User: The target is a Sel1 repeat family protein from Bacteroidales: MTTSDKFHTSPAEEEKRHDGTEENACRLSDYYWERIDPENPSADPELAALLFKWTSAAARCHPDEYTYRLGTLYTCGVGCTKDTDKAVDLFVEAYGNGDWRGAQAVAAMLVDFLDSNPDLPAGERDRVEAEIERWALWAEEMRRQDPL

The starting design is an antibody Fv: VH: DVQLQESGPSLVKPSQTLSLTCSVTGDSIDSYAWSWIRKFPGNRLEYMGYVSYDGKTEYNPSLKSRISITRDTSKNQYYLDLNSVTTEDTATYYCANFQLDYWGQGTLVTVSA VL: DIVLTQSPATLSVTPGNSVSLSCRASQSGSLYAHWYQQKSHESPRLLIKATKVLHSGIPSRFSGSGSGTDFTLSINSVETEDFGMYFCQQADGVTLTFGGGTKLEIK

This is the structural model for those sequences.
């Protein structure tokens, strides 16, 4: 099955319906997600804004699948102002919803925190490293239980 | 669901090794990292250490010279050995997974001459 | 080493009232606190993970908050089954440390 099988109508037709239903929000989020350039998401700011709009709507209706995606949009500032604190909150929420990628993302953001703070006192650095290991083990434990 | 059960002696003499077994049912021990925790009289909890998926261990520094956590995947069990015990090691011992959302029922071990 | 100080040591409450339990870390640097309940003759039970995430099967009257060195467990409208010990926990190097506990008892 290809990703193109997700849509039977054009995005313009979906947006023209303008009903804002949760089903449409998820379809539109997926459509724009597949088309954003991950290496240069700012190249098409209108596409980025639509992706953020519909991912935000999708996350309200289907938090178990779209909360992680919304976190990645905040991480990179796609269609929004970059906000790493909000992104971390969303990744923790995604973890709480059963999404192992949320736990993996928290661990990754803590690594980035250590890399950005080379002068962190050794005791504090050790505690953050312990949190990284806990989040990574949580992610791996959840992933091994996922029948994917 | 995963279930854990501690087994071993309830009485150990000072200077001996305390040896406990945690039997895991409902899943393979390769699916989790596994911990030992103890509760002293007076309700103080102490995390003792864990063994990870690949057999790597991490121990509470206060116990590092005396503790060993091992596992036997063929029996679906993991183990606690605590050497050179004293009366201060009297506690209820719990096995649990790393996330601490699955716990055994606990076993009281008394260290007394 | 990190020391977690829980207060009060004992909290007497009439069922139906709301309470907050405090956990204070001696040092900053650990980002999250976790909360456990232990009733008499039972094993500890995970309530809250990562400061604010309610564990599966835990009633919504429980909530967690906090940052830095100060963390709080809140119970809205305490029920009779809520009485028992409550422990906070943080990472401490490669292992974990627990607070001394708060006993929640009927007033």
């Amino acid at each position: 099955m290809t990703t193109s099988d997700k849509f039977h109508t054009s995005p313009a037709e979906e947006e023209k319906r303008h009903d804002g239903t949760e089903e449409n929000a998820c379809r539109l989020s997926d459509y724009y997600w597949e088309r954003i350039d991950p290496e240069n998401p700012s190249a098409d700011p209108e596409l980025a804004a639509l992706l953020f709009k519909w991912t935000s709507a999708a996350a309200r209706c289907h938090p178990d699948e779209y909360t992680y995606r919304l976190g990645t949009l905040y991480t990179c500032g796609v269609g929004c102002t970059k906000d790493t604190d909000k992104a971390v909150d969303l990744f923790v929420e995604a973890y709480g919803n059963g999404d192992w990628r949320g736990a993996q993302a928290v661990a990754a953001m803590l690594v980035d925190f250590l890399d950005s703070n080379p002068d962190l006192p050794a005791g504090e650095r050790d505690r953050v490293e312990a949190e990284i290991e806990r989040w990574a083990l949580w992610a791996e434990e959840m992933r091994r239980q996922d029948p994917l | 669901d995963v279930q854990l059960q501690e087994s071993g002696p309830s009485l150990v003499k000072p200077s001996q090794t305390l040896s406990l077994t945690c039997s895991v049912t409902g899943d393979s021990i390769d699916s989790y990292a596994w911990s030992w925790i103890r509760k002293f009289p007076g309700n103080r909890l102490e995390y003792m250490g864990y063994v990870s998926y690949d057999g790597k261990t991490e121990y509470n520094p206060s116990l590092k010279s005396r503790i060993s956590i091992t596992r036997d995947t063929s029996k679906n069990q993991y183990y606690l050995d605590l050497n050179s015990v004293t009366t201060e090691d009297t506690a209820t011992y719990y096995c649990a997974n790393f996330q601490l959302d699955y716990w055994g029922q606990g076993t009281l071990v008394t260290v007394s001459a | 080493d990190i020391v977690l100080t829980q207060s009060p040591a004992t909290l007497s409450v009439t069922p139906g009232n709301s309470v907050s339990l405090s956990c204070r870390a001696s040092q900053s640097g650990s980002l999250y606190a976790h909360w456990y309940q232990q009733k008499s003759h039972e094993s500890p039970r995970l309530l809250i993970k990562a400061t604010k995430v309610l564990h599966s099967g835990i009633p919504s009257r429980f909530s967690g908050s906090g940052s830095g060195t100060d963390f709080t467990l809140s119970i809205n409208s305490v029920e009779t089954e809520d009485f028992g010990m409550y422990f906070c926990q943080q990472a401490d190097g490669v292992t974990l440390t627990f607070g001394g506990g708060t006993k929640l008892e009927i007033k």

How does it sit?

Advisor: Every structure and binding effect here is computed, not measured. Numbering runs sequentially along each chain. Binder residues are marked HC (heavy chain) or LC (light chain), and unmarked residues are the target's.

The Fv lies against a helical surface. HC Tyr32 contacts Glu141 and Gln145, while HC Tyr50, Tyr53 and Phe98 gather around Leu137. HC Gln99 and LC His34 meet Trp138, LC Tyr32 rests on Trp135, and LC Lys52 pairs with Asp89. Each round is compared with the template, the best design so far.

User: Would HC Y53N disrupt binding to the target?

Advisor: Yes, binding is predicted to worsen. In CDR-H2, HC Tyr53 lies against Leu137, Glu140 and Arg144. The variant has no reliable pose, but small, polar asparagine probably cannot cover that surface.

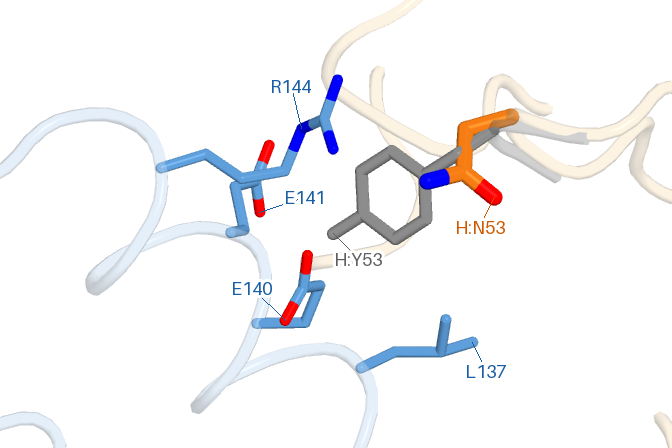
HC Y53N overlaid on the template's pose near Leu137, Glu140 and Arg144, with the old side chain gray, the new one orange and target residues blue. In every panel, a dashed line is a polar contact in that particular model; the description keeps to bonds found in a majority of the models.

User: Does HC Y32R/LC A91L hurt binding?

Advisor: No, predicted binding is essentially unchanged. In CDR-H1, HC Arg32 preserves tyrosine's packing against Glu141 and Gln145 and its hydrogen bond to Gln145. In CDR-L3, LC Leu91 presses on Glu131 and Arg134, which alanine only grazes. The pair brings no net gain, so the template stays.

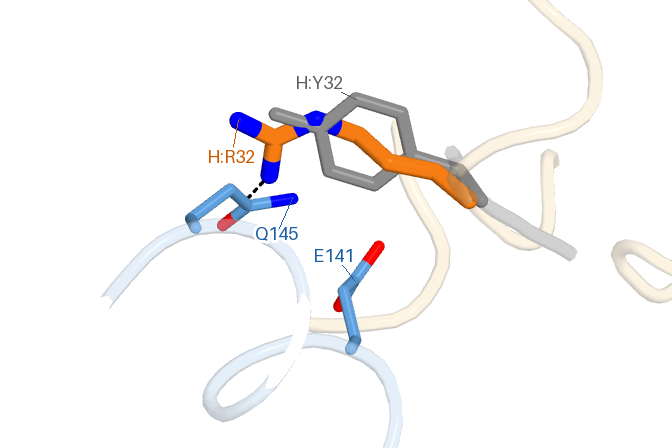
HC Y32R beside Glu141 and Gln145.

User: Is this binder improved by HC F98R?

Advisor: It appears not; predicted binding worsens. HC Phe98, in CDR-H3, sits against Arg134 and Leu137. Arginine's placement is uncertain, but it likely suffers from bringing positive charge to a greasy spot beside Arg134.

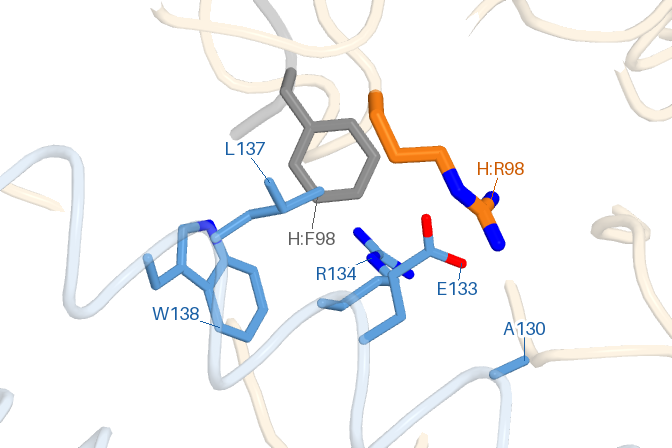
HC F98R near Arg134, Leu137 and Trp138.

User: Would HC Y53F disrupt binding?

Advisor: No, it enhances predicted binding and enters the template. HC Phe53 keeps tyrosine's contacts and adds Glu141, which also gains hydrogen bonds from HC Asn97 and the backbone of HC Phe98. The ring seems to be what matters, and shedding the hydroxyl may let it settle better.

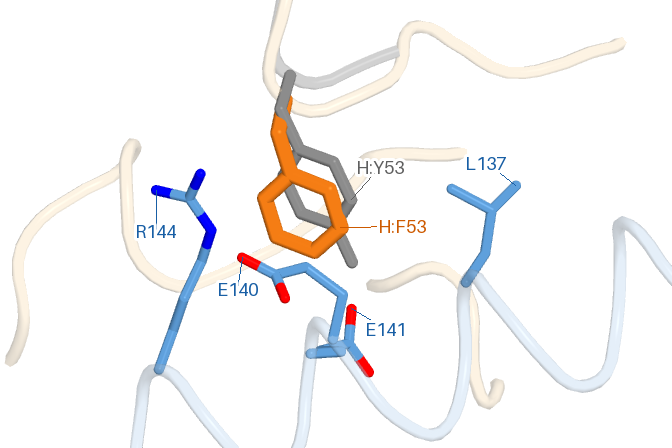
HC Y53F among Leu137, Glu140, Glu141 and Arg144.

User: Does HC Y32Q/F98R hurt binding?

Advisor: Yes, it hurts predicted binding badly, leaving no trustworthy pose. It removes the HC Tyr32 ring from Glu141 and Gln145, and the HC Phe98 ring from Arg134, Leu137 and Trp138. HC F98R is already unfavorable alone, so glutamine's share is unclear.

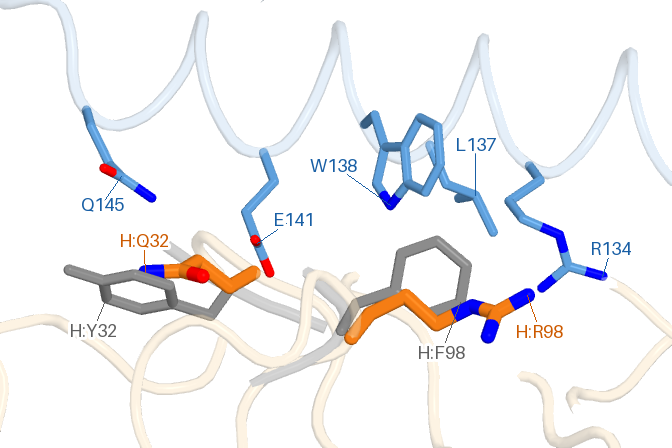
HC Y32Q/F98R overlaid on the template's pose near Arg134, Leu137, Trp138, Glu141 and Gln145.

User: Is the binder improved by LC S28G?

Advisor: It appears not; the prediction hardly moves. LC Ser28, in CDR-L1, has no lasting contact, and glycine only brushes Arg127, suggesting a peripheral position. A backbone hydrogen bond from LC Gly93 to Arg134 disappears without evident cost.

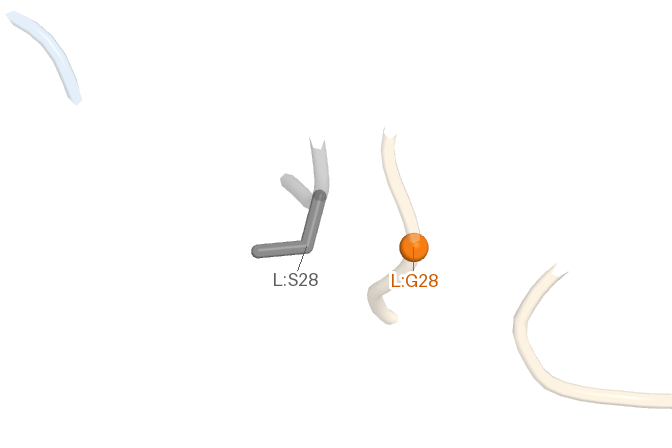
Close-up of LC S28G.

User: Would HC Y32D disrupt binding?

Advisor: Yes, predicted binding is severely disrupted, and the pose becomes uncertain. Aspartate is probably too short to replace tyrosine against Glu141 and Gln145, and its charge would repel Glu141. That fits the tolerance of long, positive arginine in the earlier pair.

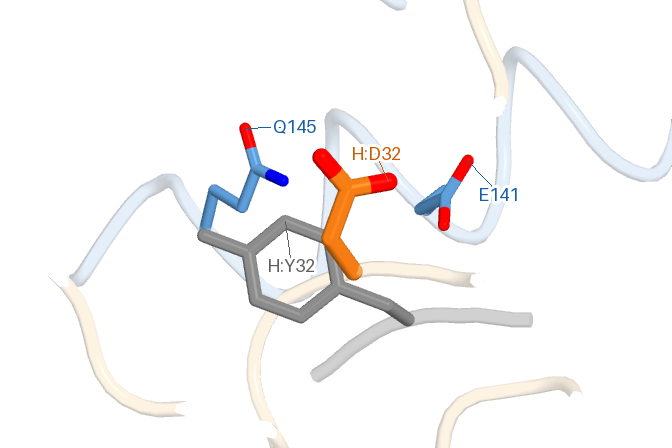
HC Y32D beside Glu141 and Gln145.

User: Does HC A33G hurt binding?

Advisor: Yes, it hurts predicted binding. This CDR-H1 position keeps its backbone hydrogen bond to Glu141, but HC Asn97 and Phe98 lose theirs, while the light chain gains contacts with Arg127 and Val106. These shifts give no clear explanation, though glycine may loosen the loop.

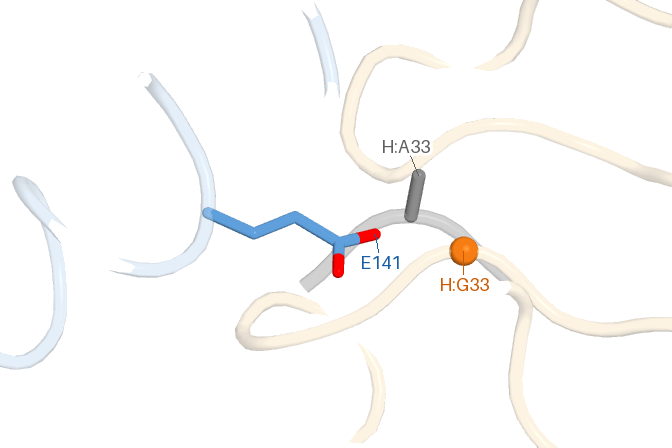
HC A33G beside Glu141.

User: Is the binder improved by HC S31R/F53V?

Advisor: It appears not; predicted binding worsens sharply, with no dependable pose. HC Ser31 only skims Glu141, Arg144 and Gln145, and arginine there could crowd or repel Arg144. Valine lacks the reach of HC Phe53 across Leu137 and its neighbors. Either mutation could be responsible.

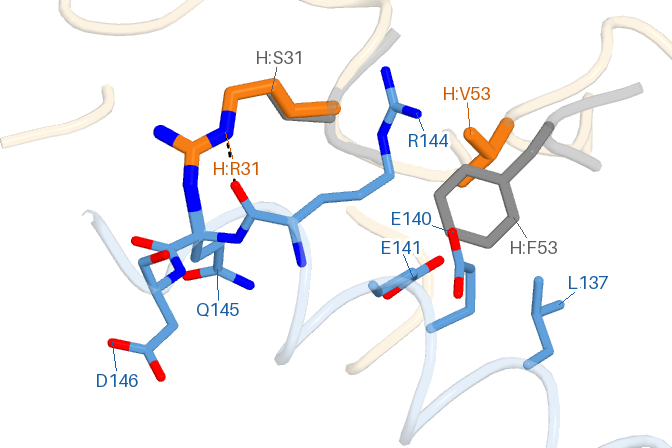
HC S31R/F53V near Leu137, Glu140, Glu141, Arg144 and Gln145.

User: Would LC G29D disrupt binding?

Advisor: No, binding looks undisturbed in the prediction. Where glycine scarcely reaches Arg127, LC Asp29 packs against it and forms a salt bridge. LC Lys49 also gains a hydrogen bond to the Gly96 backbone. An exposed salt bridge may only just repay the cost of displacing water, and the template stays.

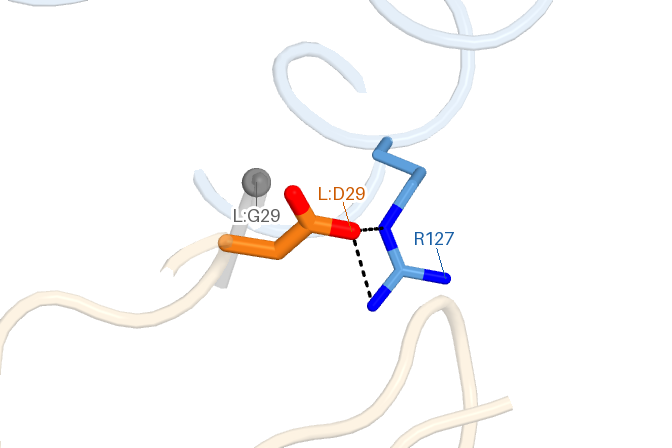
LC G29D beside Arg127.

User: Does LC K49N hurt binding?

Advisor: No, computed binding is about the same. The framework residue LC Lys49 lies against Tyr95 and Gly96. Asparagine keeps the Tyr95 packing and exchanges the Gly96 contact for a hydrogen bond to Tyr95, apparently an even trade.

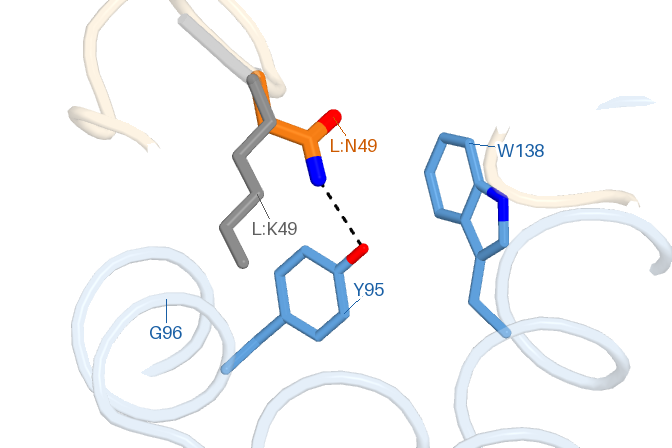
LC K49N near Tyr95, Gly96 and Trp138.

User: Is the binder improved by HC A33R/N97S?

Advisor: It appears not; predicted binding is far worse, and no pose is convincing. In the template, both HC Asn97 and the backbone of HC Ala33 hydrogen-bond to Glu141. Arginine may bury a charge there, or serine may fall short, but their effects cannot be separated.

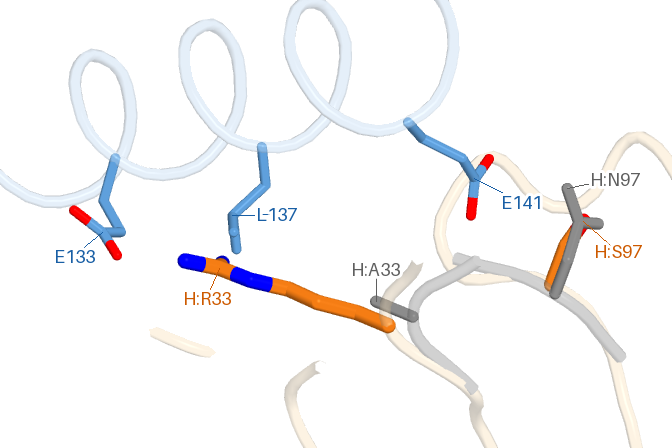
HC A33R/N97S overlaid on the template's pose near Glu133, Leu137 and Glu141.

User: Would HC Q99E/LC G93A disrupt binding?

Advisor: No, modelled binding holds about level. In CDR-H3, HC Glu99 stays on Trp138 and hydrogen-bonds to Tyr95, but replaces glutamine's bonds to Glu141 with a nearby like charge. LC Ala93 loses glycine's backbone bond to Arg134, while other light-chain residues reach Arg127. Gains and losses may cancel.

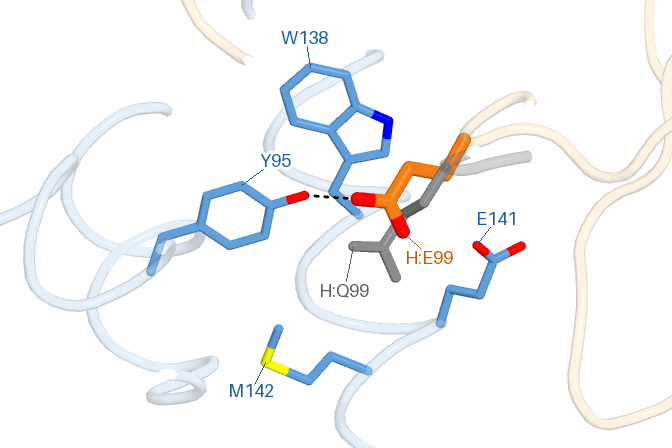
HC Q99E near Tyr95, Trp138 and Glu141.

User: Does HC F53K hurt binding?

Advisor: Yes, predicted binding falls steeply, and the variant cannot be placed with confidence. Lysine could in principle pair with Glu140 or Glu141, but it gives up the flat ring over Leu137 and approaches Arg144. As with asparagine, losing the ring is a likely cause.

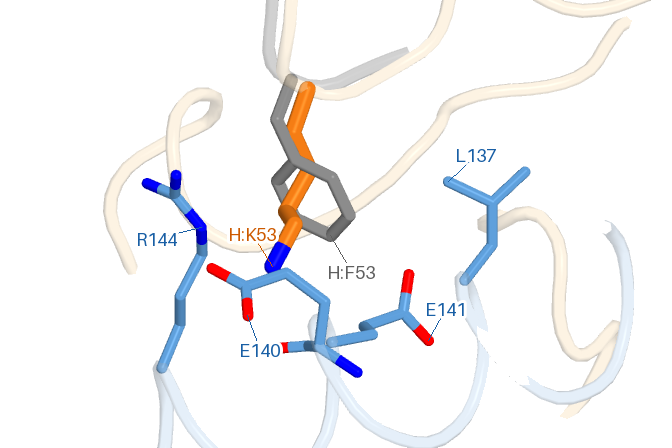
HC F53K overlaid on the template's pose near Leu137, Glu140, Glu141 and Arg144.

User: Is the binder improved by LC D92W?

Advisor: It appears so; predicted binding improves, and the template takes this mutation. LC Asp92, in CDR-L3, makes no stable contact. Tryptophan packs against Arg127, a natural partner for a broad ring, and its backbone hydrogen-bonds to Glu131. LC Leu31 also gains Val88 and Val92, and LC Tyr32 gains Trp138. This seems to outweigh HC Asn97 and Phe98 losing their bonds to Glu141.

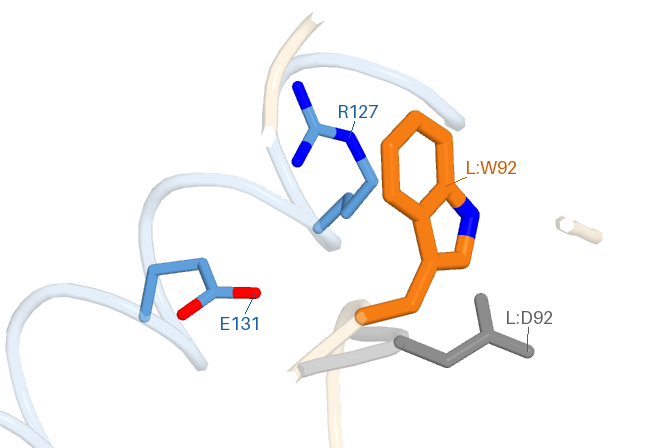
LC D92W near Arg127 and Glu131, with the old binder overlaid on the new pose.

User: Would LC L31Y disrupt binding?

Advisor: Yes, predicted binding suffers heavily. LC Leu31, in CDR-L1, nestles against Val88 and Val92, whereas tyrosine finds no steady contact. LC Ala50 also leaves Val92, and LC Trp92 and Gly93 lose backbone bonds to Glu131. The ring is probably too bulky for this nonpolar niche and displaces its neighbors.

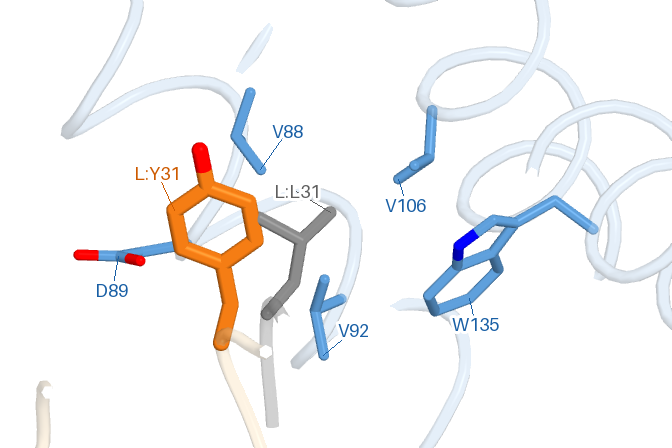
LC L31Y near Val88, Val92 and Trp135.

User: Does HC A33M/LC Y32M hurt binding?

Advisor: No, it helps predicted binding, and both mutations are kept. HC Met33 retains the backbone bond to Glu141 and adds packing on Leu137. LC Met32 keeps tyrosine's contacts with Trp135 and Trp138 and extends to Val92 and Tyr95. An unfavorable approach of HC Glu58 to Glu133 also disappears. Flexible, nonpolar methionine plausibly molds to both sites, but neither mutation can be credited alone.

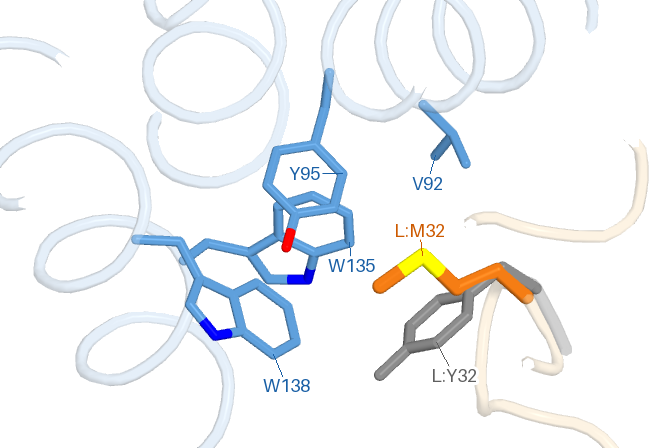
LC Y32M among Val92, Tyr95, Trp135 and Trp138.

User: Which design comes out best overall?

Advisor: The one carrying HC A33M/Y53F and LC Y32M/D92W. It is predicted to bind far better than the start, with a confidently modelled interface.

Its sequence is: VH: DVQLQESGPSLVKPSQTLSLTCSVTGDSIDSYMWSWIRKFPGNRLEYMGYVSFDGKTEYNPSLKSRISITRDTSKNQYYLDLNSVTTEDTATYYCANFQLDYWGQGTLVTVSA VL: DIVLTQSPATLSVTPGNSVSLSCRASQSGSLMAHWYQQKSHESPRLLIKATKVLHSGIPSRFSGSGSGTDFTLSINSVETEDFGMYFCQQAWGVTLTFGGGTKLEIK

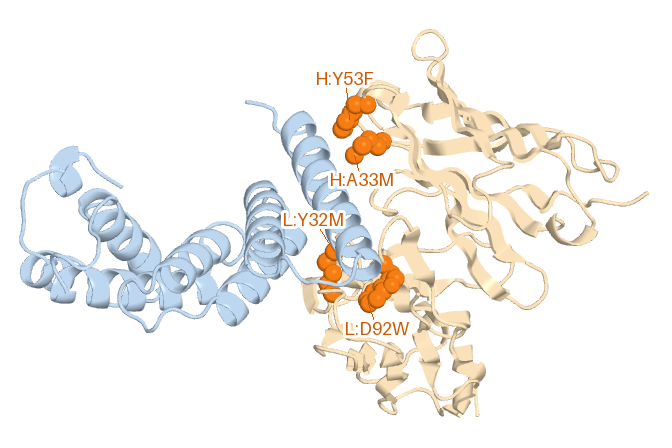
The whole final complex, with the target pale blue, the binder pale orange and side chains that differ from the start as orange spheres.

User: What does this target want from a binder?

Advisor: The predictions favor nonpolar cover on two patches. Around Leu137, they favor rings at HC 53 and HC 98, with phenylalanine preferred to tyrosine at HC 53. Across Val88, Val92, Tyr95, Trp135 and Trp138, they favor leucine at LC 31 beside methionine at LC 32, the latter supported only together with methionine at HC 33.

They also favor tryptophan at LC 92 against Arg127, and a long or aromatic side chain at HC 32 over Glu141 and Gln145. Hydrogen bonds to Glu141, and from the CDR-L3 backbone to Glu131 and Arg134, complete the modelled interface.

They disfavor replacing the HC 53 or HC 98 rings with polar or charged residues, aspartate at HC 32, glycine at HC 33 and tyrosine at LC 31. New polar contacts at LC 29 or LC 49 bring no predicted gain.